Fitting a nanobody to a HEAT repeat protein

This site, on a HEAT repeat domain-containing protein from Mycobacteroides, mixes greasy helix surfaces with acidic and basic side chains. A binder has to cover the nonpolar patches without stranding the polar groups between them. Ours is a 125-residue nanobody, and each trial alters the best design so far, called the parent. All structures and outcomes here are computed, and none has been measured.

The target sequence: MTELDHTRVGVDDDEYYTRLDFQPLEKAIPVQDAWLSLMFDTINSMTGAEARSLDDLQVGGSREAVPVLASYLYRIPSRNLQCGILSVLGKKQYRPDSVDALIKAYRDFAGAHDRGGTRMQWYISDAIDGPVSEKQIEEIFGLIDALPNKLDADFLLTAVARTKKQRERAVLLIKEVLESALANNDNPDDPAPVAAGIAVGAAGKLRDPRLYAPLKVMADTPNSWMRDRVKRALAQCEPKRESER

The starting nanobody: EVQLQASGGGFVQPGGSLRLSCAASGYIWSIIAIGWFRQAPGKEREFVSAIQGSKSGFTYYADSVKGRFTISRDNSKNTVYLQMNSLRAEDTATYYCAPSYRPGGYDYASVYDYWGQGTQVTVSS

The two are predicted to dock like this:
């Protein structure tokens, strides 16, 4: 490793990581393209690929690129481009290796935000969500348990809902999040919390009758997209209820 | 700062179709959602549709357009499309697209931070 490889800034340095995001586009785009070209050249040299864009890596690519993608995640001074790399790492052709890198990044980027104030952990949880092993599900439960507020678990909830060996733990967790979201949403005119919508989706994946009651309370939400999601999850958690739409 | 530009509006007869485009000037991976809103004269901006910009790709529709409009994204062109079918006179409005940088109620205009110029859609015989 070179001294340049060891001079990475701390992951909580939002000033460094948003540097290109706040620059005028005419100045930022050439620098963004240069960083991406370095990454693509490294991947292509290593794997024999011909990647020329993040899109190429999303539709093609191989697990051999994961170490490079993970390295550049920590090096690129753009939260926007980090989100692009996270989107690639989340694709099925990079799993399961990419999930281990994403779990590490989830811990490392605690407290990190993009230029708009969104937690980087939100984007990382979206990338984690997908096919995961039971060992990885255990680690993801650990991530959720460490959160000060489980409403911040985001897409980790849908990831753990894939469990085959820890269904009871997942059901109790999702029930807790649904009930917490109900307790904290007293104003029907406020935007529906994203956590509630994600937890509704996780409940539908689990198909457990213990989740029916909190879902039924949510059924009168004023938000139309939440209403449709709740109706779908209700059907999935009611094993004797089959309805034609 | 990434700019979103709406285009593709025009005049169409009732029952007709149009496709609107929302083209970005740069990389949009940190944009949580891209939303379409519309505004008729003298009215507030009204939610039409939104698409999550992340891997999840969830789509959202106002009840008034459900089944008639389809939102989609072309990653290779950094463009979001709104396919509008079975158009009605009440669809006449200026249509705007905007980015959201935060998770939230994608049907609220306050979730979207930047508004470009709109594109006019006029449905009339």
């Amino acid at each position: 490793m070179t001294e340049l490889d060891h001079t990475r800034v701390g992951v909580d340095d939002d000033e460094y990581y948003t540097r290109l995001d706040f620059q005028p586009l005419e100045k930022a785009i050439p620098v963004q393209d240069a960083w991406l070209s370095l990454m693509f050249d490294t991947i292509n040299s290593m794997t024999g690929a011909e990647a020329r864009s993040l899109d190429d890596l999303q539709v093609g690519g191989s697990r051999e690129a994961v170490p490079v993608l993970a390295s550049y995640l920590y090096r690129i001074p753009s939260r926007n481009l980090q989100c692009g790399i996270l989107s690639v790492l989340g694709k099925k052709q990079y799993r399961p290796d990419s999930v281990d890198a994403l779990i590490k990044a989830y811990r490392d980027f605690a407290g990190a935000h993009d230029r708009g104030g969104t937690r980087m952990q939100w984007y990382i949880s979206d990338a984690i969500d997908g096919p995961v092993s039971e060992k990885q599900i255990e680690e993801i439960f650990g991530l959720i348990d460490a959160l000060p507020n489980k409403l911040d678990a985001d897409f980790l909830l849908t990831a753990v809902a894939r469990t085959k060996k820890q269904r009871e733990r997942a059901v109790l967790l999702i029930k807790e999040v649904l009930e917490s979201a109900l307790a904290n949403n007293d104003n029907p005119d406020d935007p529906a919390p994203v956590a509630a919508g994600i937890a509704v989706g996780a409940a539908g994946k689990l198909r457990d009758p213990r989740l029916y009651a909190p879902l039924k309370v949510m059924a009168d939400t004023p938000n139309s997209w939440m209403r449709d999601r709740v109706k779908r999850a209700l059907a999935q958690c009611e094993p004797k209820r089959e309805s034609e739409r | 700062e990434v700019q979103l530009q709406a285009s593709g509006g025009g005049f169409v007869q009732p029952g007709g179709s149009l496709r609107l485009s929302c083209a970005a000037s740069g990389y949009i991976w940190s944009i949580i959602a891209i939303g379409w809103f519309r505004q008729a004269p003298g009215k507030e901006r009204e939610f039409v549709s939104a698409i999550q910009g992340s891997k999840s790709g969830f789509t959202y529709y106002a009840d008034s357009v459900k089944g008639r409009f389809t939102i989609s994204r072309d990653n290779s062109k950094n463009t979001v499309y709104l396919q509008m079918n079975s158009l009605r006179a009440e669809d006449t409005a200026t249509y705007y697209c905007a980015p959201s940088y935060r998770p939230g109620g994608y049907d609220y205009a306050s979730v979207y931070d930047y508004w470009g110029q709109g594109t006019q859609v006029t449905v009339s015989s």

Numbering runs sequentially along each chain, with no antibody scheme. At the start, the binder's CDR1 lies against target N80, C83 and G84, its CDR2 reaches target D126, and its CDR3 sits by target T118 and V194.

Would you expect Y101L, in CDR3, to help the binder engage the target? Yes, it is predicted to help. The tyrosine makes a backbone hydrogen bond to target T118, whereas leucine only grazes G116 and T118. Elsewhere, binder S54 shifts from target W122 to F155, and binder K55 trades packing against target A127 for a hydrogen bond to its backbone. The benefit may come from this resettling. L101 is carried forward.

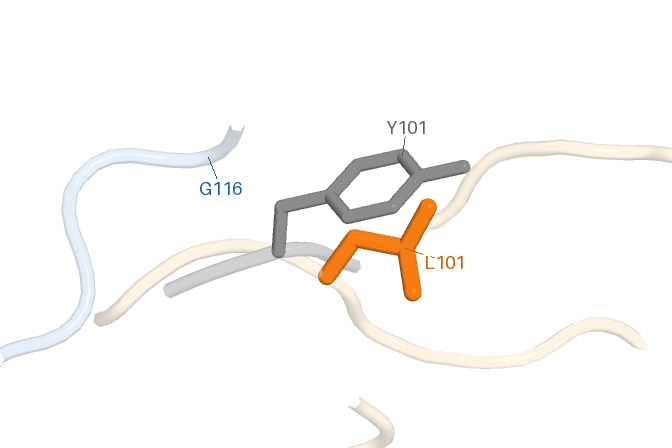
Y101L beside target G116, with the old side chain gray, the new one orange and target residues blue. These views use one predicted model apiece and draw its polar contacts as dashes; the text counts only contacts that most of the models share.

How does a variant with Y27W, G105R, D113T and Y114I stack up against the parent? Its predicted binding is roughly level. In CDR1, W27 keeps the backbone hydrogen bond to target N80 and adds contact with I29. In CDR3, R105 forms a salt bridge with target D186 and lies against P188, P193 and W225, while T113 and I114 contribute little contact. The extra interactions bring no net gain, so the parent stays.

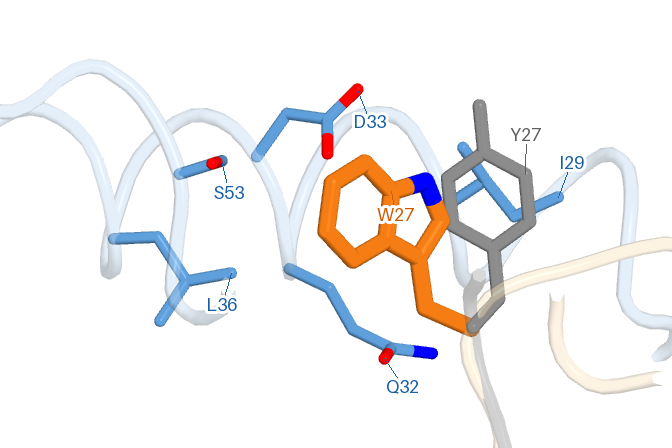
Y27W with target I29, Q32, D33 and L36.

How's binding affected by L101I? It isn't, really, in the prediction. Isoleucine brushes target G116 and T118 as leucine does, and also R115. So light a contact probably cares little where the side chain branches. Leucine stays.

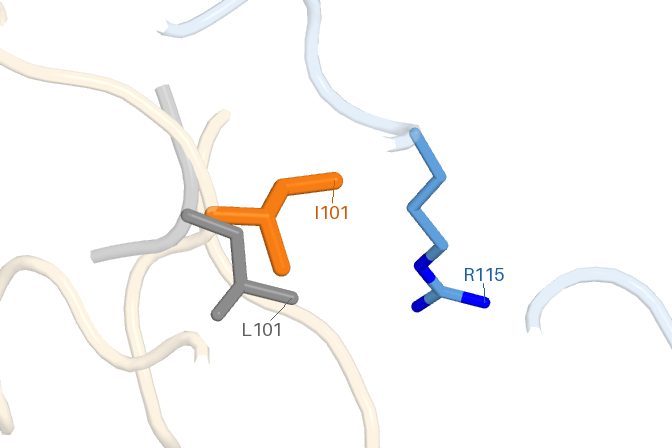
L101I beside target R115.

Do I28T, D107S, Y108S and A109E together leave binding increased, decreased or unchanged? Sharply decreased, by prediction, with no reliable placement of the binder. In the parent, I28 just reaches target N80, D107 skims S224 and W225, Y108 skims P188, and A109 has no lasting contact. Such faint contacts don't explain the loss, and the set is dropped.

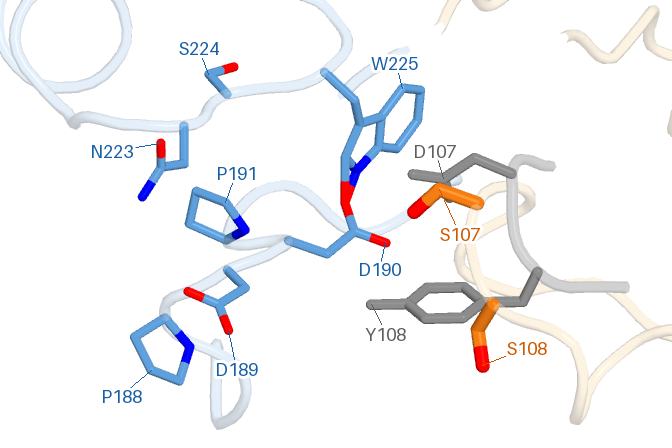
Y108S and D107S near target P188, D189, S224 and W225.

Could W29T give the binder a tighter hold? No, a far looser one is predicted, and the complex has no dependable arrangement. The CDR1 tryptophan covers target L54, N80, C83 and G84, and its backbone hydrogen bonds to N80. Threonine is probably too small to cover that patch, where glycine leaves room for a broad ring. The parent stands.

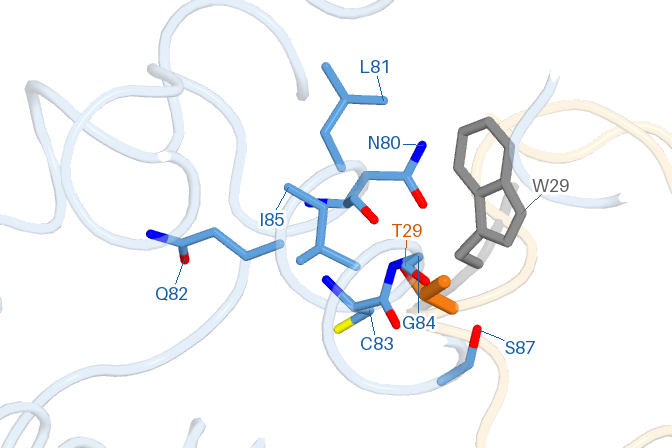
W29T overlaid on the parent's pose, with target N80, L81, C83 and G84.

Should Y27R, I31F, R102Y and G105T help engagement? No, they are expected to hinder it severely, leaving the binder's position uncertain. In the parent, Y27 bonds through its backbone to target N80, I31 makes no persistent contact, and R102 and G105 lightly touch target T118 and W225, respectively. No single substitution can be blamed, and none is kept.

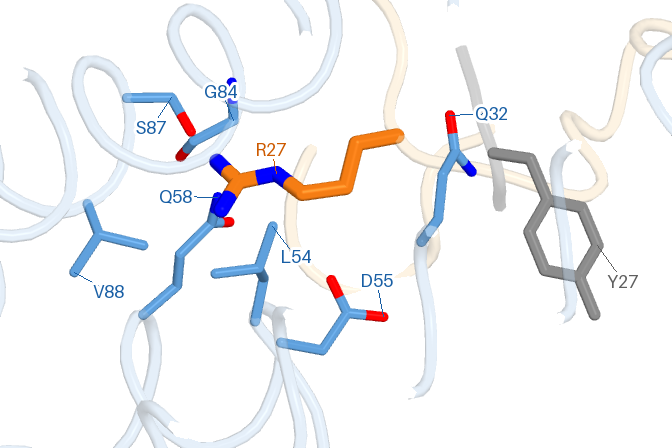
Y27R overlaid on the parent's pose, near target Q32, L54, D55 and Q58.

Where does a variant with W29Y, F58I, R102V and Y108R stand against the parent? Far behind in predicted binding, with no trustworthy docked structure. It alters the ring covering target L54, C83 and G84, removes the CDR2 ring resting against target R229, and replaces two CDR3 residues at the fringe of the interface. Their effects can't be separated, and the parent remains.

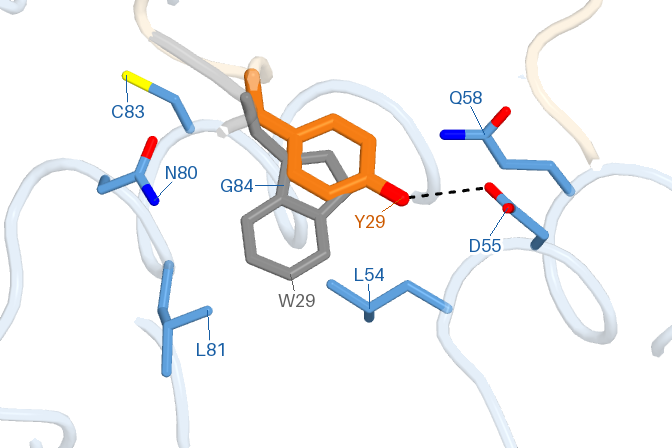
W29Y among target L54, N80, L81, C83 and G84.

What does R102N alone do to binding? It has a strongly negative predicted effect. The arginine only glances off target T118, and asparagine makes no lasting contact, which hardly explains so large a drop. Arginine may support the shape of CDR3 or supply useful charge. Its loss could also have contributed in the two preceding trials. R102 stays.

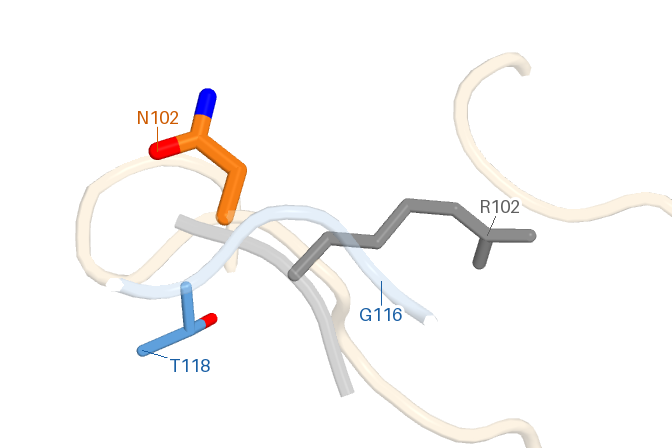
R102N near target G116 and T118.

Is binding increased, decreased or unchanged by Q52L with D113E? Increased, according to the prediction. Position 52 in CDR2 grazes target F155 with either side chain. In CDR3, D113 has no steady partner, but glutamate, one carbon longer, forms a salt bridge with target R115. Binder F58 also gains contact with target G197 and I198, and binder R102 with target G116. The added reach is a plausible cause, though neither substitution is tested alone. This becomes the parent.

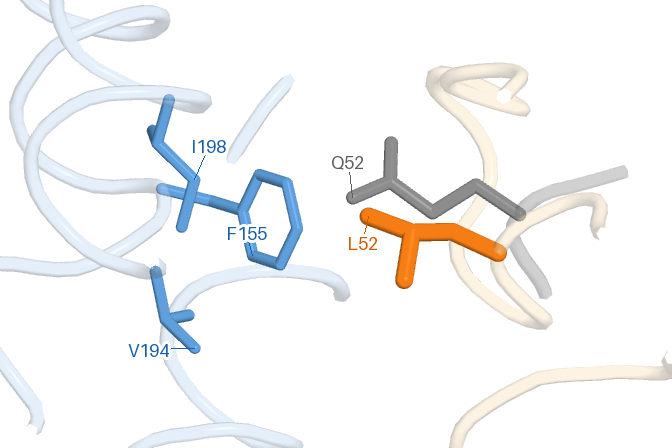
Q52L near target F155, V194 and I198.

Could W29Y, L52Q, G53F and P103Y tighten the hold? Yes, the modelled hold is tighter. Y29 preserves the tryptophan's contacts with target L54, N80, L81, C83 and G84, so tyrosine can serve here and is unlikely to be the sole cause of its earlier group's loss. The restored Q52 meets target W122, and F53 brushes W122 and D126. In CDR3, P103 lies against target G117 and T118, whereas tyrosine spans T118, W122, P191 and V194. That wider, largely nonpolar contact may drive the gain, but the credit belongs to the group, and all four are carried forward.

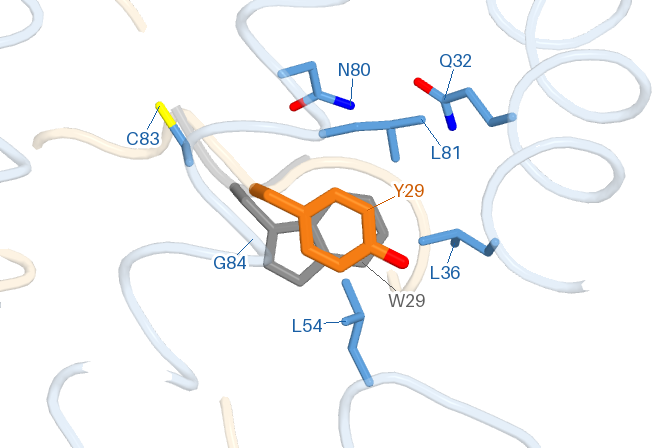
W29Y with target L36, L54, N80, L81, C83 and G84.

Would you expect Y27R, Y29F, S54Y and Y114T to aid engagement? No, they should hinder it greatly, and the prediction finds no convincing fit. Y27 and Y114 give up rings that rest against target I29 and L25, respectively. Position 29 loses its hydroxyl, and a bulky ring replaces the small serine next to target F155. Lost packing or crowding could be responsible. The parent is retained.

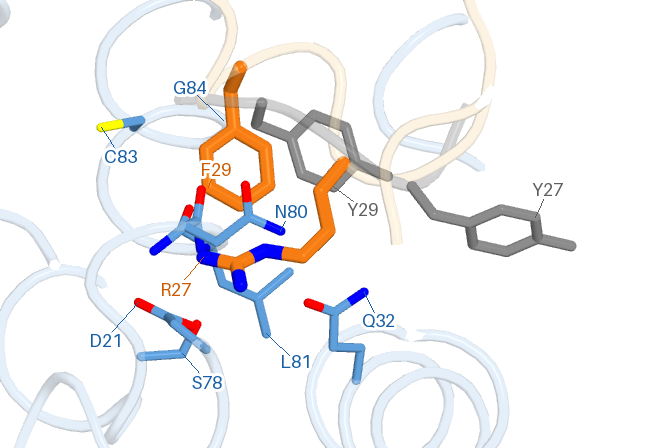
Y29F and Y27R overlaid on the parent's pose, near target Q32, N80, L81 and C83.

How does F58Y with Y106F compare with the parent? It falls behind in predicted binding. F58 contacts target G197, I198 and R229, while tyrosine keeps only R229, perhaps because a hydroxyl suits that nonpolar spot poorly. Position 106 swaps a faint touch on target V194 for one on W225. Binder Y27 gains a hydrogen bond to target D33, but binder I32 and Y103 both lose target T118. Neither substitution is kept.

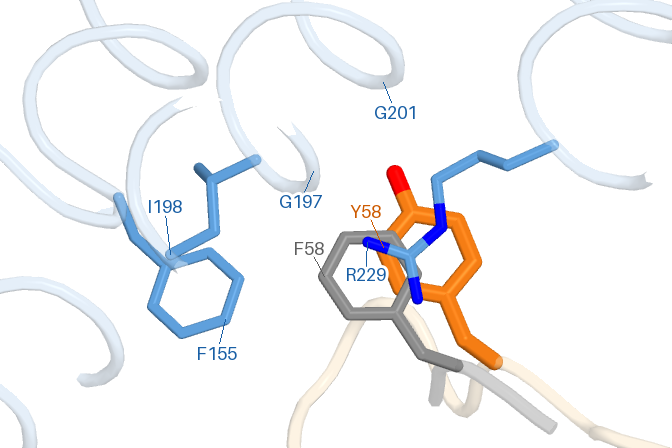
F58Y with target F155, G197, I198 and R229.

How is binding affected by S54T, Y106F, D107S and Y108F? Very negatively, the prediction says. T54 adds target W122 and D126 to the serine's contact with F155, and F108 settles against target P191 where tyrosine only skims D189. However, positions 106 and 107 lose their light contacts, binder S30 loses its side-chain hydrogen bond to target N80 and its contact with C83, and binder I28 leaves target L25. The local gains may come at CDR1's expense. The parent stays.

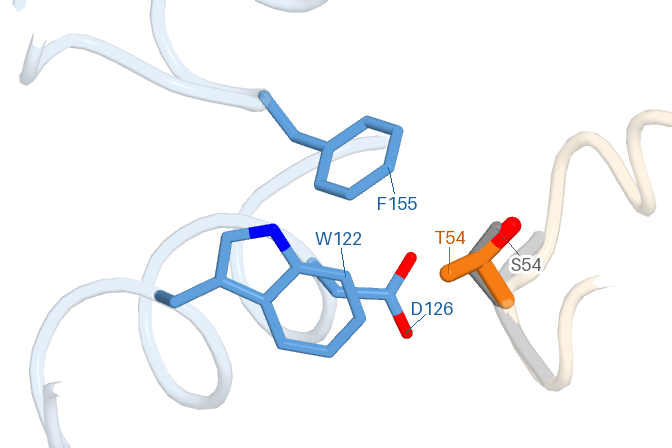
S54T with target W122, D126 and F155.

Do Y27N, S54N, D107T and Y108G raise binding, lower it or leave it unchanged? They are predicted to lower it greatly, with no credible bound arrangement. The set removes the ring beside target I29, enlarges the serine by F155, and replaces the CDR3 residues skimming W225 and D189. Glycine might also loosen the loop, but the cause is unresolved, and the set is discarded.

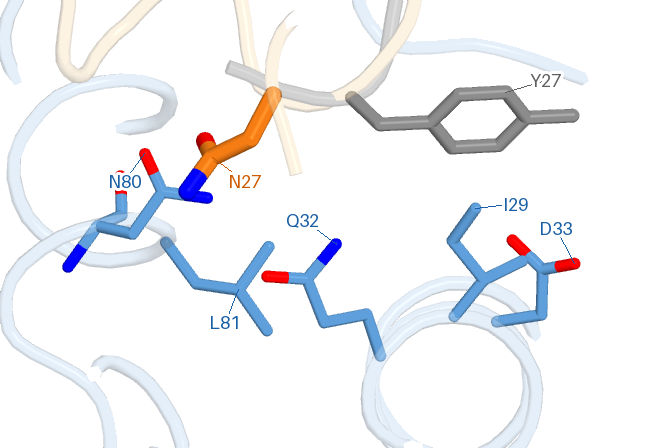
Y27N overlaid on the parent's pose, near target I29, Q32, D33 and N80.

The best design overall carries W29Y, G53F, Y101L, P103Y and D113E. Its predicted binding is far better than the start's, and its interface is modelled with confidence.

Its sequence: EVQLQASGGGFVQPGGSLRLSCAASGYIYSIIAIGWFRQAPGKEREFVSAIQFSKSGFTYYADSVKGRFTISRDNSKNTVYLQMNSLRAEDTATYYCAPSLRYGGYDYASVYEYWGQGTQVTVSS

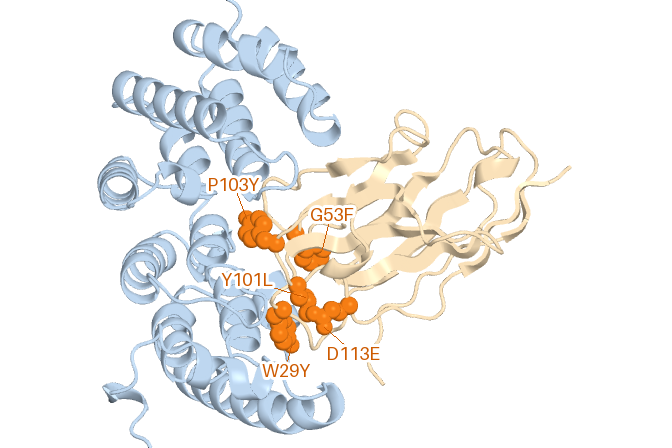
The final complex, with the target pale blue, the binder pale orange and side chains that differ from the start as orange spheres.

The predictions favor a large aromatic, tryptophan or tyrosine, at binder position 29 over target L54, C83 and G84, with CDR1 hydrogen bonding to target N80. They also favor designs with tyrosine at 103 against target W122, P191 and V194, phenylalanine at 58 by target G197 and I198, and glutamate at 113 reaching target R115, though these preferences come from grouped substitutions. Binder K55 adds hydrogen bonds to the target backbone around D126. Position 101 suits leucine or isoleucine, and 102 is best left as arginine despite its modest contact.

The clearest things to avoid are threonine at 29 and asparagine at 102. With less certainty, the predictions also disfavor nonaromatic residues at 27, larger residues at 54, and replacing D107 or Y108, since every group containing such a substitution fares much worse.